Design review of a minibinder against a bacterial glycosyltransferase

The target is a glycosyltransferase from Pseudomonadota, and the sequence used here may be a single domain of it. The site combines a β-strand, a helical face bearing both hydrophobic and charged side chains, and the neighbouring loops.

Target sequence: GFLPDPHKYMGLFDIFALSSKSEQQPIAVMEAMAAGLPIASTPVGDVAKMVHPDNVSTISQDWNPVHLRDRIEMLAANPEARRTVGKANQARARELFEEQVMIAAYAKLYAEAAGRPGALG

Starting binder, 66 residues: SHILRILFIFETKDGRPGFVGPYYDDDDPEKPVLNFFYVTSLSDMTDENKQFLNDIIKITKKKPNQ

Backbone model:
């Protein structure tokens, strides 16, 4: 996660766009989906698997910025697609990421038990 | 009839996450001005990031469904 308090900001946006090469499961994408946003993204980490299948068409095939820009334009041109994909993402976030949040919490707790108790502070 | 608000998340020169998104000026609610704010400064953006930001700005000015 990389917005300091992203649920605070998500209501300001119509499209969430991500251009990164180093994410695994970007929490910001989970938060954008929970806020009902359509996603345009490079194919970083698991993003294509995270989004609702209806959003996969705006995950680019590679890291070429022209290809990402084209996906942003697809979303920008179609308000109904933004709304319906966003709602689908929101429903998927409720179903999918409640478990992922639990798994991440257990992994963090397990790492603390293994000898780094201050790392959670 | 409204300016698209695109949140763009990118990787800075230092490999840290950065973001840019719209910021409304309070001076005229009838003519909202698309502004940007950064967690990081513009000097942290790569040339690729800056070019892509310019492309995003152009997209926000286009009418939907043209």
């Amino acid at each position: 996660g990389f917005l300091p308090d992203p649920h605070k900001y998500m209501g300001l946006f119509d499209i969430f766009a991500l251009s990164s090469k180093s994410e695994q499961q970007p929490i910001a994408v989970m938060e954008a989906m929970a806020a009902g946003l359509p996603i345009a993204s490079t194919p970083v980490g698991d993003v294509a698997k995270m989004v609702h299948p209806d959003n996969v068409s705006t995950i680019s095939q590679d890291w070429n910025p022209v290809h990402l820009r084209d996906r942003i334009e697809m979303l920008a041109a179609n308000p109904e697609a933004r709304r319906t994909v966003g709602k689908a993402n929101q429903a998927r976030a409720r179903e999918l990421f409640e478990e992922q949040v639990m798994i991440a919490a257990y992994a963090k707790l397990y790492a603390e038990a293994a000898g780094r108790p201050g790392a959670l502070g | 009839s409204h300016i698209l608000r695109i949140l763009f998340i990118f990787e800075t020169k230092d490999g840290r996450p950065g973001f840019v998104g719209p910021y409304y000026d309070d001076d005229d609610p009838e003519k909202p001005v698309l502004n940007f704010f950064y967690v990081t400064s513009l000097s942290d953006m790569t040339d690729e990031n800056k070019q892509f930001l310019n492309d995003i700005i152009k997209i926000t000015k286009k009418k939907p469904n043209q």

The binder's first strand pairs with the target backbone from D14 to S19, while its helix lies against the target from P65 to E73. All structures and effects on binding are a prediction model's plausible estimates, not measurements. Each trial is built on and compared with the reference, meaning the best design so far.

1. P17I replaces a proline in the binder's second strand that has no steady contact with the target. Carrying P17I, the binder forms a predicted interaction far weaker than the reference's. The variant cannot be placed on the target with confidence, so contacts offer no explanation. Proline restricts the backbone, and may maintain a shape that docking requires.

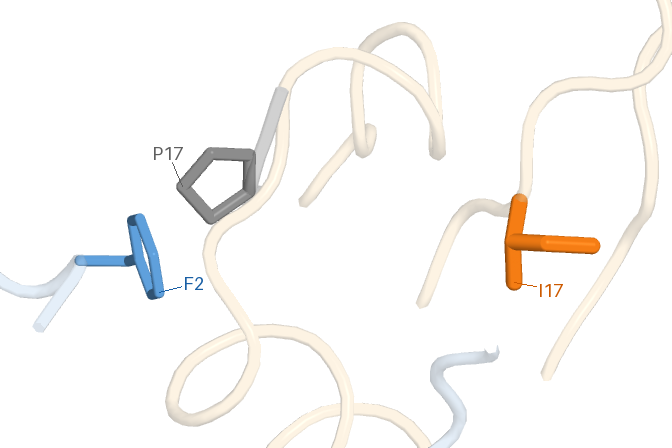
P17I near target F2, with the old side chain in gray, the new one in orange and target residues in blue. The close-ups each come from a single predicted structure, whose polar contacts are dashed; the text goes by what most predictions agree on, which may be fewer bonds.

2. K63Y changes a lysine in the loop after the binder's helix, also without a lasting target contact. The model suggests that K63Y may render the binder far more potent at binding. The tyrosine hydrogen-bonds to target E73 and rests against E73, A76 and A77, while binder N65 gains hydrogen bonds to target D14 and R82. An aromatic ring probably covers the small alanines better than a flexible, charged lysine can. This variant becomes the reference.

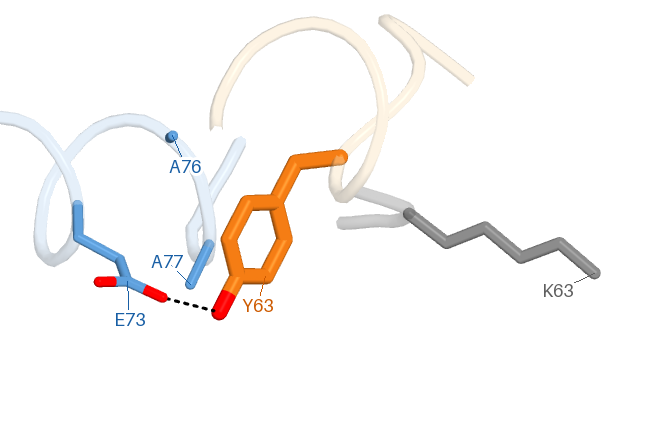
K63Y with target E73, A76 and A77.

3. Y23Q replaces a second-strand tyrosine that lies against target G1 and hydrogen-bonds to its backbone. The variant's predicted grip is about as tight as before, and the reference stands. Glutamine only grazes G1, suggesting that this contact with the chain's end is worth little.

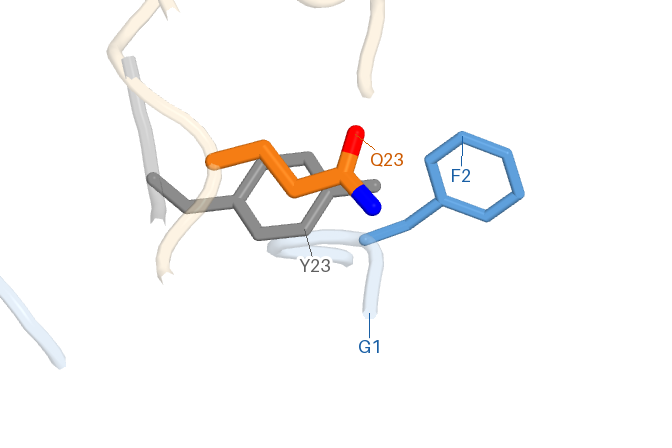
Y23Q with target G1 and F2.

4. R5G, F52W and N65S come together. Binder R5, in the first strand, touches target F13, hydrogen-bonds to the L12 backbone and forms a salt bridge with D14. Helix residue F52 covers target P65, L68, R69 and I72, and loop residue N65 hydrogen-bonds to target D14 and R82. The set makes predicted binding essentially no different and is not kept. Glycine retains the backbone bonds to target D14 and I15, tryptophan covers the same patch, and serine's backbone bonds to target R82. Binder Y23 also reaches target L12 and F13. Strand pairing may matter more than the salt bridge, although opposing effects could cancel.

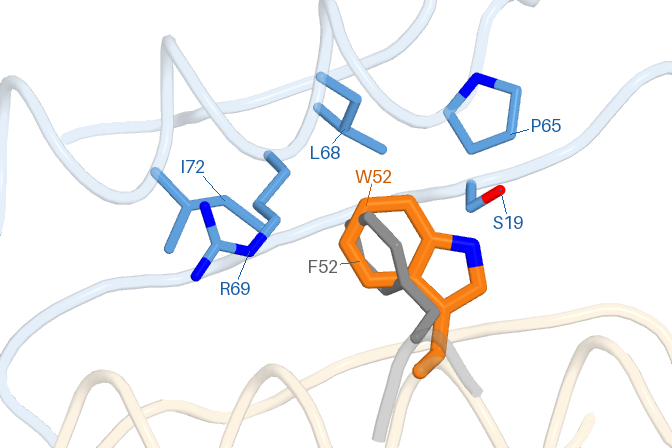
F52W with target S19, P65, L68, R69 and I72.

5. F37D puts an acid in place of a loop phenylalanine that leans on target L3 and F13. Carrying it, the binder forms a modelled interaction that roughly matches that of the reference, which is retained. Aspartate finds no regular partner, so the ring's contacts appear dispensable.

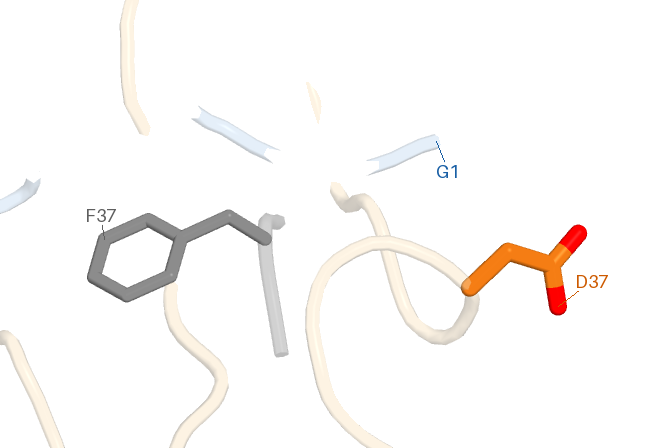
F37D with target G1.

6. F37K gives the opposite charge to the same position beside target L3 and F13. It is expected to leave the binder about equally potent and is not adopted. Lysine still touches target L3, probably through its aliphatic stem. Tolerance of both charges suggests a position with access to solvent.

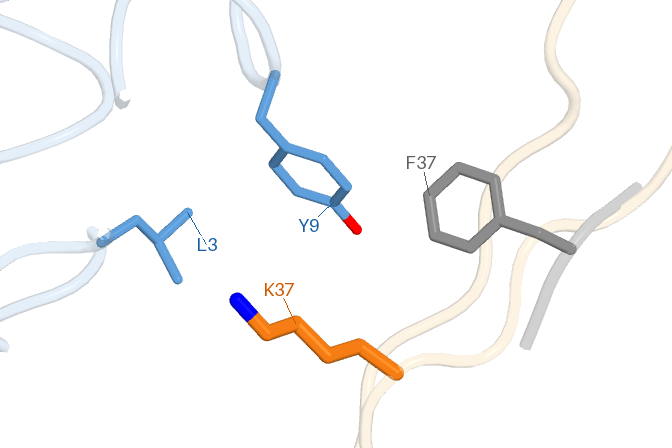
F37K with target L3 and Y9.

7. Y23N shortens the second-strand residue that contacts target G1. The variant's computed grip is hardly tighter or looser, so tyrosine stays. Asparagine keeps the hydrogen bond to the G1 backbone but loses the packing, again implying that the ring adds little.

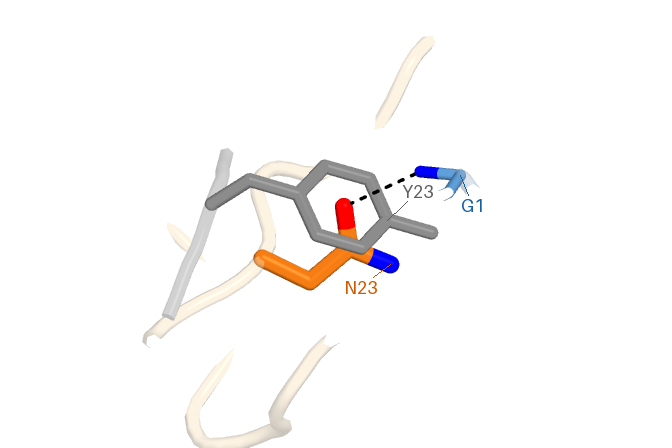
Y23N with target G1.

8. F8R replaces a first-strand phenylalanine seated against target A17 and S19. It makes predicted binding far weaker and is dropped. No reliable binding arrangement emerges. A charged group probably fits poorly where a hydrophobic ring sits over the paired strands, and it could also disturb the binder's fold.

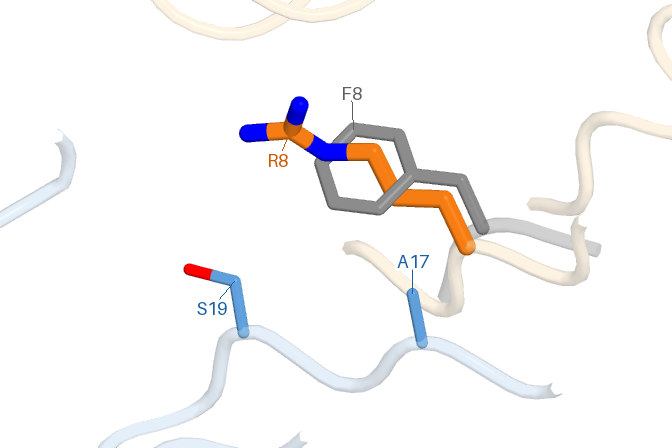
F8R with target A17 and S19.

9. F36N alters a third-strand residue that only brushes target G1. With it, the binder forms a predicted interaction on a par with that of the reference, which is unchanged. Asparagine makes no persistent contact, binder R5 gains packing against target D14, and binder F37 loses target F13. These shifts seem minor or offsetting.

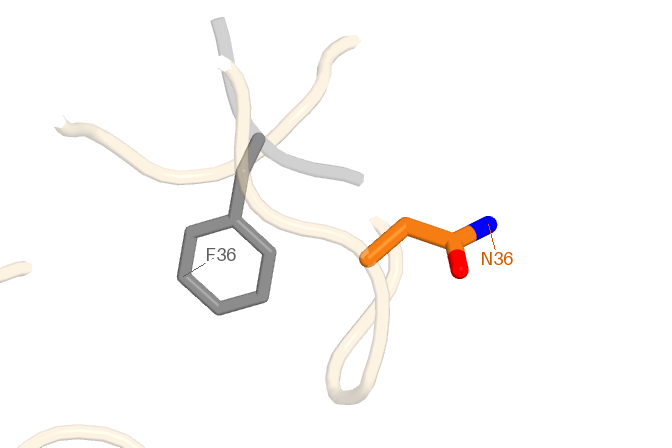
F36N, with no target residue near enough to be drawn.

10. I6M changes a first-strand isoleucine resting on target I15. By the prediction, I6M may render the binder less potent, so isoleucine stays. Methionine touches both I15 and I72 of the target, so lost contacts do not explain the decline. The β-branched isoleucine may support the strand better than a flexible methionine does.

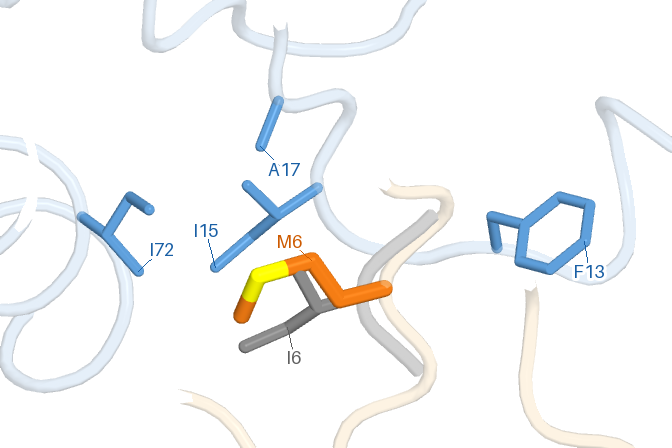
I6M with target F13, I15, A17 and I72.

11. L7M changes the next strand residue, which nestles among target M10, F13 and F16 and pairs with the backbone of I15 and A17. The variant's modelled grip is much as before, and leucine is retained. Methionine preserves all these contacts, presumably because it is similarly hydrophobic and close in size.

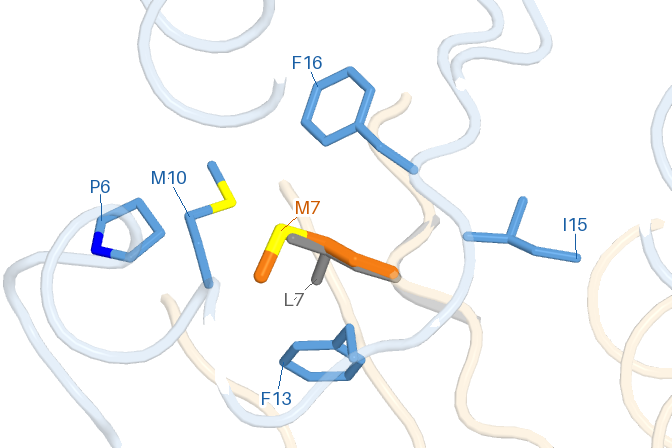
L7M with target P6, M10, F13, I15 and F16.

12. E48V replaces a helix glutamate that touches target P65. It makes no appreciable difference to computed binding and is not carried forward. Valine meets the same proline, suggesting that this contact does not need a charge.

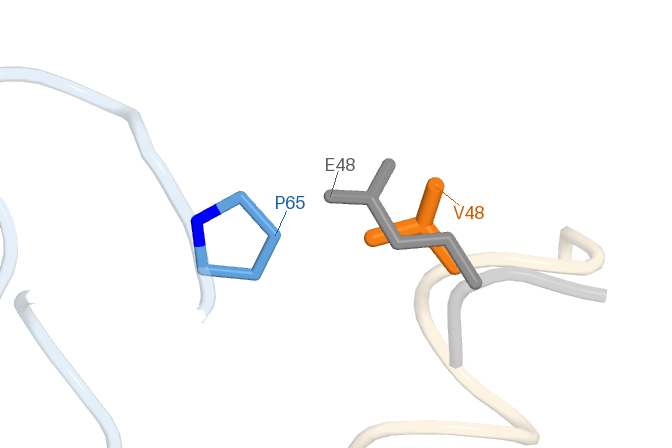
E48V with target P65.

13. V39G removes a loop side chain in marginal contact with target F2 and L3. Carrying V39G, the binder forms a far stronger predicted interaction and becomes the reference. Glycine itself only skims target F2, but binder F19 now meets target A28 and binder Y38 meets target P6. The benefit is probably indirect, with glycine's backbone freedom letting nearby segments settle against the target.

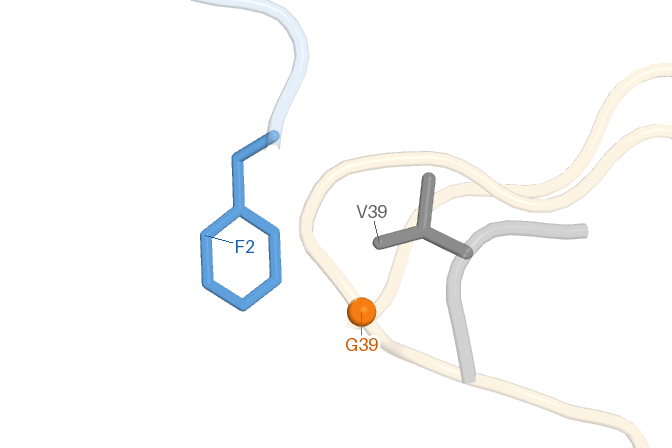
V39G with target F2.

14. R5V, I59V and N65L are combined. Strand residue R5 touches target F13 and pairs with D14 and I15, helix residue I59 contacts target I72 and E73, and loop residue N65 hydrogen-bonds to target D14 and R82. Together they are predicted to render the binder far less potent, and none is kept. V5 loses the backbone pairing with target I15, V59 no longer reaches target I72, and L65 loses its polar partners. Any of these losses could contribute, and the trial does not separate them.

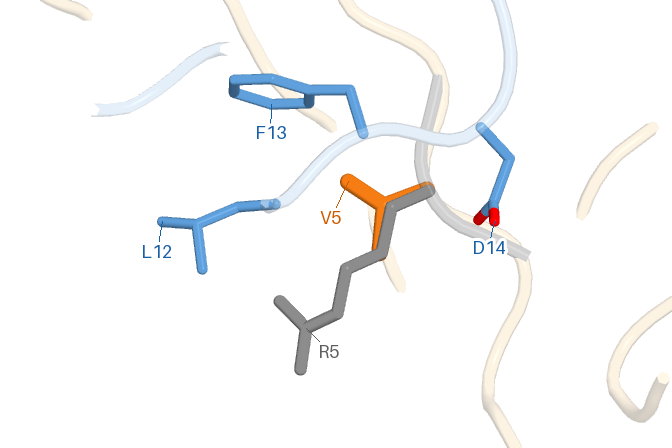
R5V with target L12, F13 and D14.

15. I9A trims a first-strand residue that contacts target F16 and L18 and pairs with A17 and S19. The variant's expected grip is about the same, leaving the reference in place. Alanine maintains these contacts, and binder F19 gains target F16. The backbone bonds may be what counts here, or F19 may make up for the lost bulk.

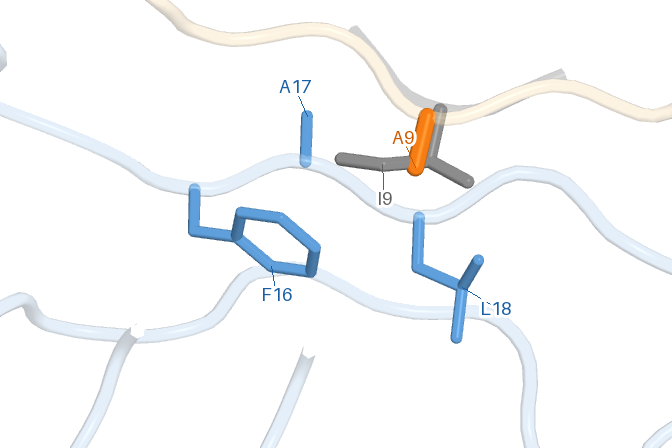
I9A with target F16, A17 and L18.

16. Y38Q replaces the loop tyrosine lying on target P6. It leaves modelled binding practically unchanged and is not adopted. Glutamine still touches P6, and both it and binder F36 form backbone hydrogen bonds with target L3. The added bonds may simply replace bonds to water, for little net gain.

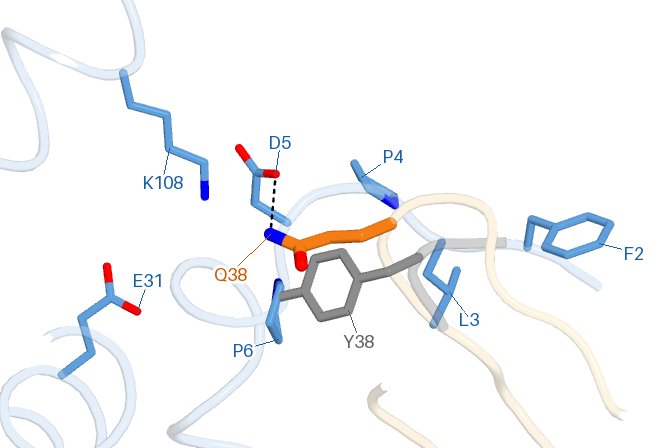
Y38Q with target F2, L3, P4, D5 and P6, among others.

17. I3F, L7K and Q66N come together. Loop residues I3 and Q66 lightly touch target D14 and P79, respectively, while strand residue L7 sits among target M10, F13 and F16. Carrying all three, the binder forms a far weaker computed interaction, and the reference stands. F3 remains marginal and N66 has no steady partner. K7 keeps its strand pairing but loses target M10. Binder R5 gains target L12, but binder L4, F19 and Y38 lose target I15, A28 and P6, respectively. Placing a charge in a hydrophobic cluster is a likely cause, although L7K is not tested alone.

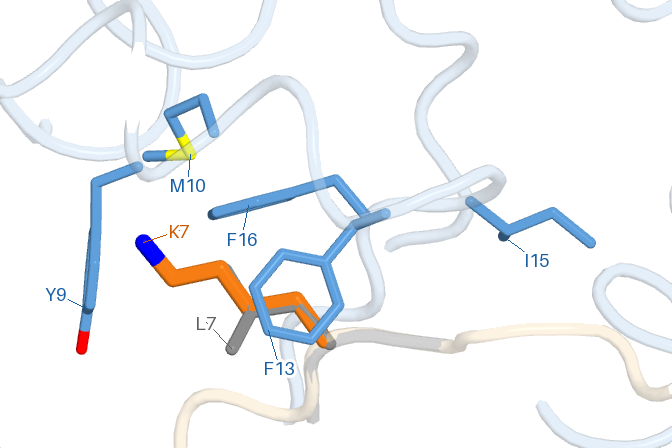
L7K with target Y9, M10, F13, I15 and F16.

18. F52M replaces the ring on the binder's helix that spans target P65, L68, R69 and I72. The prediction leaves the binder about equally potent, so the substitution is not kept. Methionine loses target I72, while binder F8 and E48 pick up contacts with target A17 and P65, and the backbone of binder G15 bonds to target Q24. This patch apparently does not require an aromatic side chain.

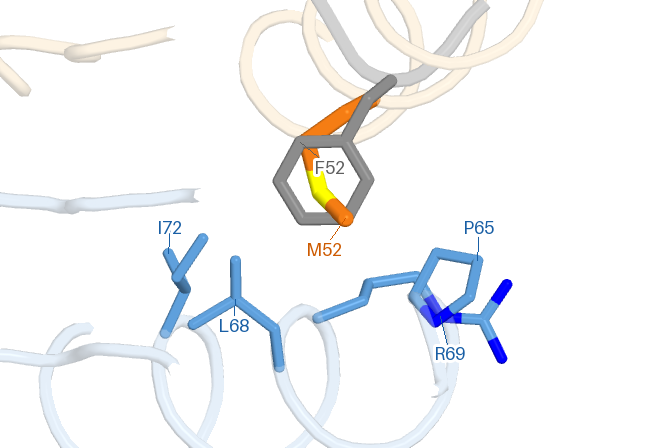
F52M with target P65, L68, R69 and I72.

19. F19A, P22I and F52I are combined. In the second strand, F19 touches target A28 and P22 has no stable contact, while helix residue F52 covers target P65, L68, R69 and I72. The variant's predicted grip is tighter than before, and it becomes the reference. A19 and I22 only graze target P6 and F13, respectively, and I52 keeps just target P65 and L68. Elsewhere, binder H2 gains packing and a hydrogen bond with target D14, and binder L7 reaches target P6. The binder may seat itself better overall, but no single substitution can take the credit.

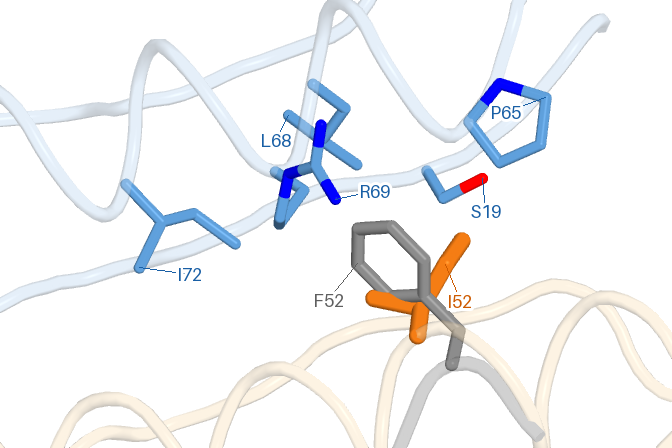
F52I with target S19, P65, L68, R69 and I72.

The best design overall is that of trial 19, which carries F19A, P22I, V39G, F52I and K63Y. It is predicted to bind far better than the start, and its interface is modelled with confidence.

Final sequence: SHILRILFIFETKDGRPGAVGIYYDDDDPEKPVLNFFYGTSLSDMTDENKQILNDIIKITKKYPNQ

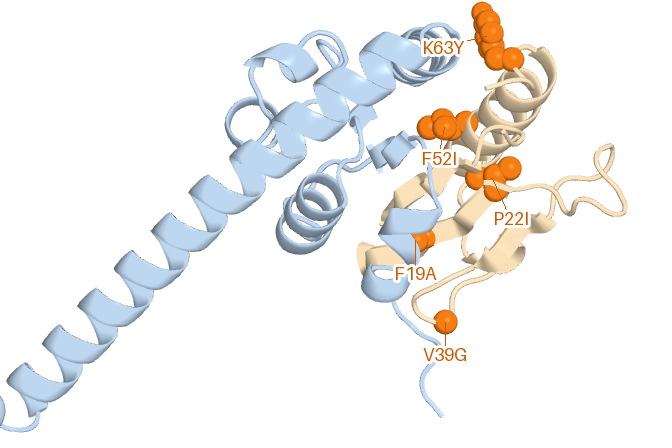
The whole final complex, with the target in pale blue, the binder in pale orange and side chains that differ from the start as orange spheres.

The predictions favor a binder whose residues 5, 7 and 9 pair through the backbone with target D14 to S19. Along that binder strand, they favor isoleucine over methionine at 6, leucine or methionine at 7 against target M10, F13 and F16, and phenylalanine at 8. Position 9 accepts alanine as well as isoleucine.

Against the target helix, they favor tyrosine at binder position 63, covering target E73, A76 and A77. Binder position 52 accommodates hydrophobic side chains of several shapes, and the best design keeps I56 and I59 against target I72. Glycine at binder position 39 brings a large predicted gain despite little direct contact, and A19, I22 and I52 are favored as a set. The substitutions tried at binder positions 23, 36, 37, 38 and 48 change little.

In the binder, the predictions argue against arginine at 8, isoleucine in place of P17 and, less certainly, lysine at 7. They also disfavor the combination of R5V, I59V and N65L, which gives up part of the strand pairing, helix packing and polar contacts at once.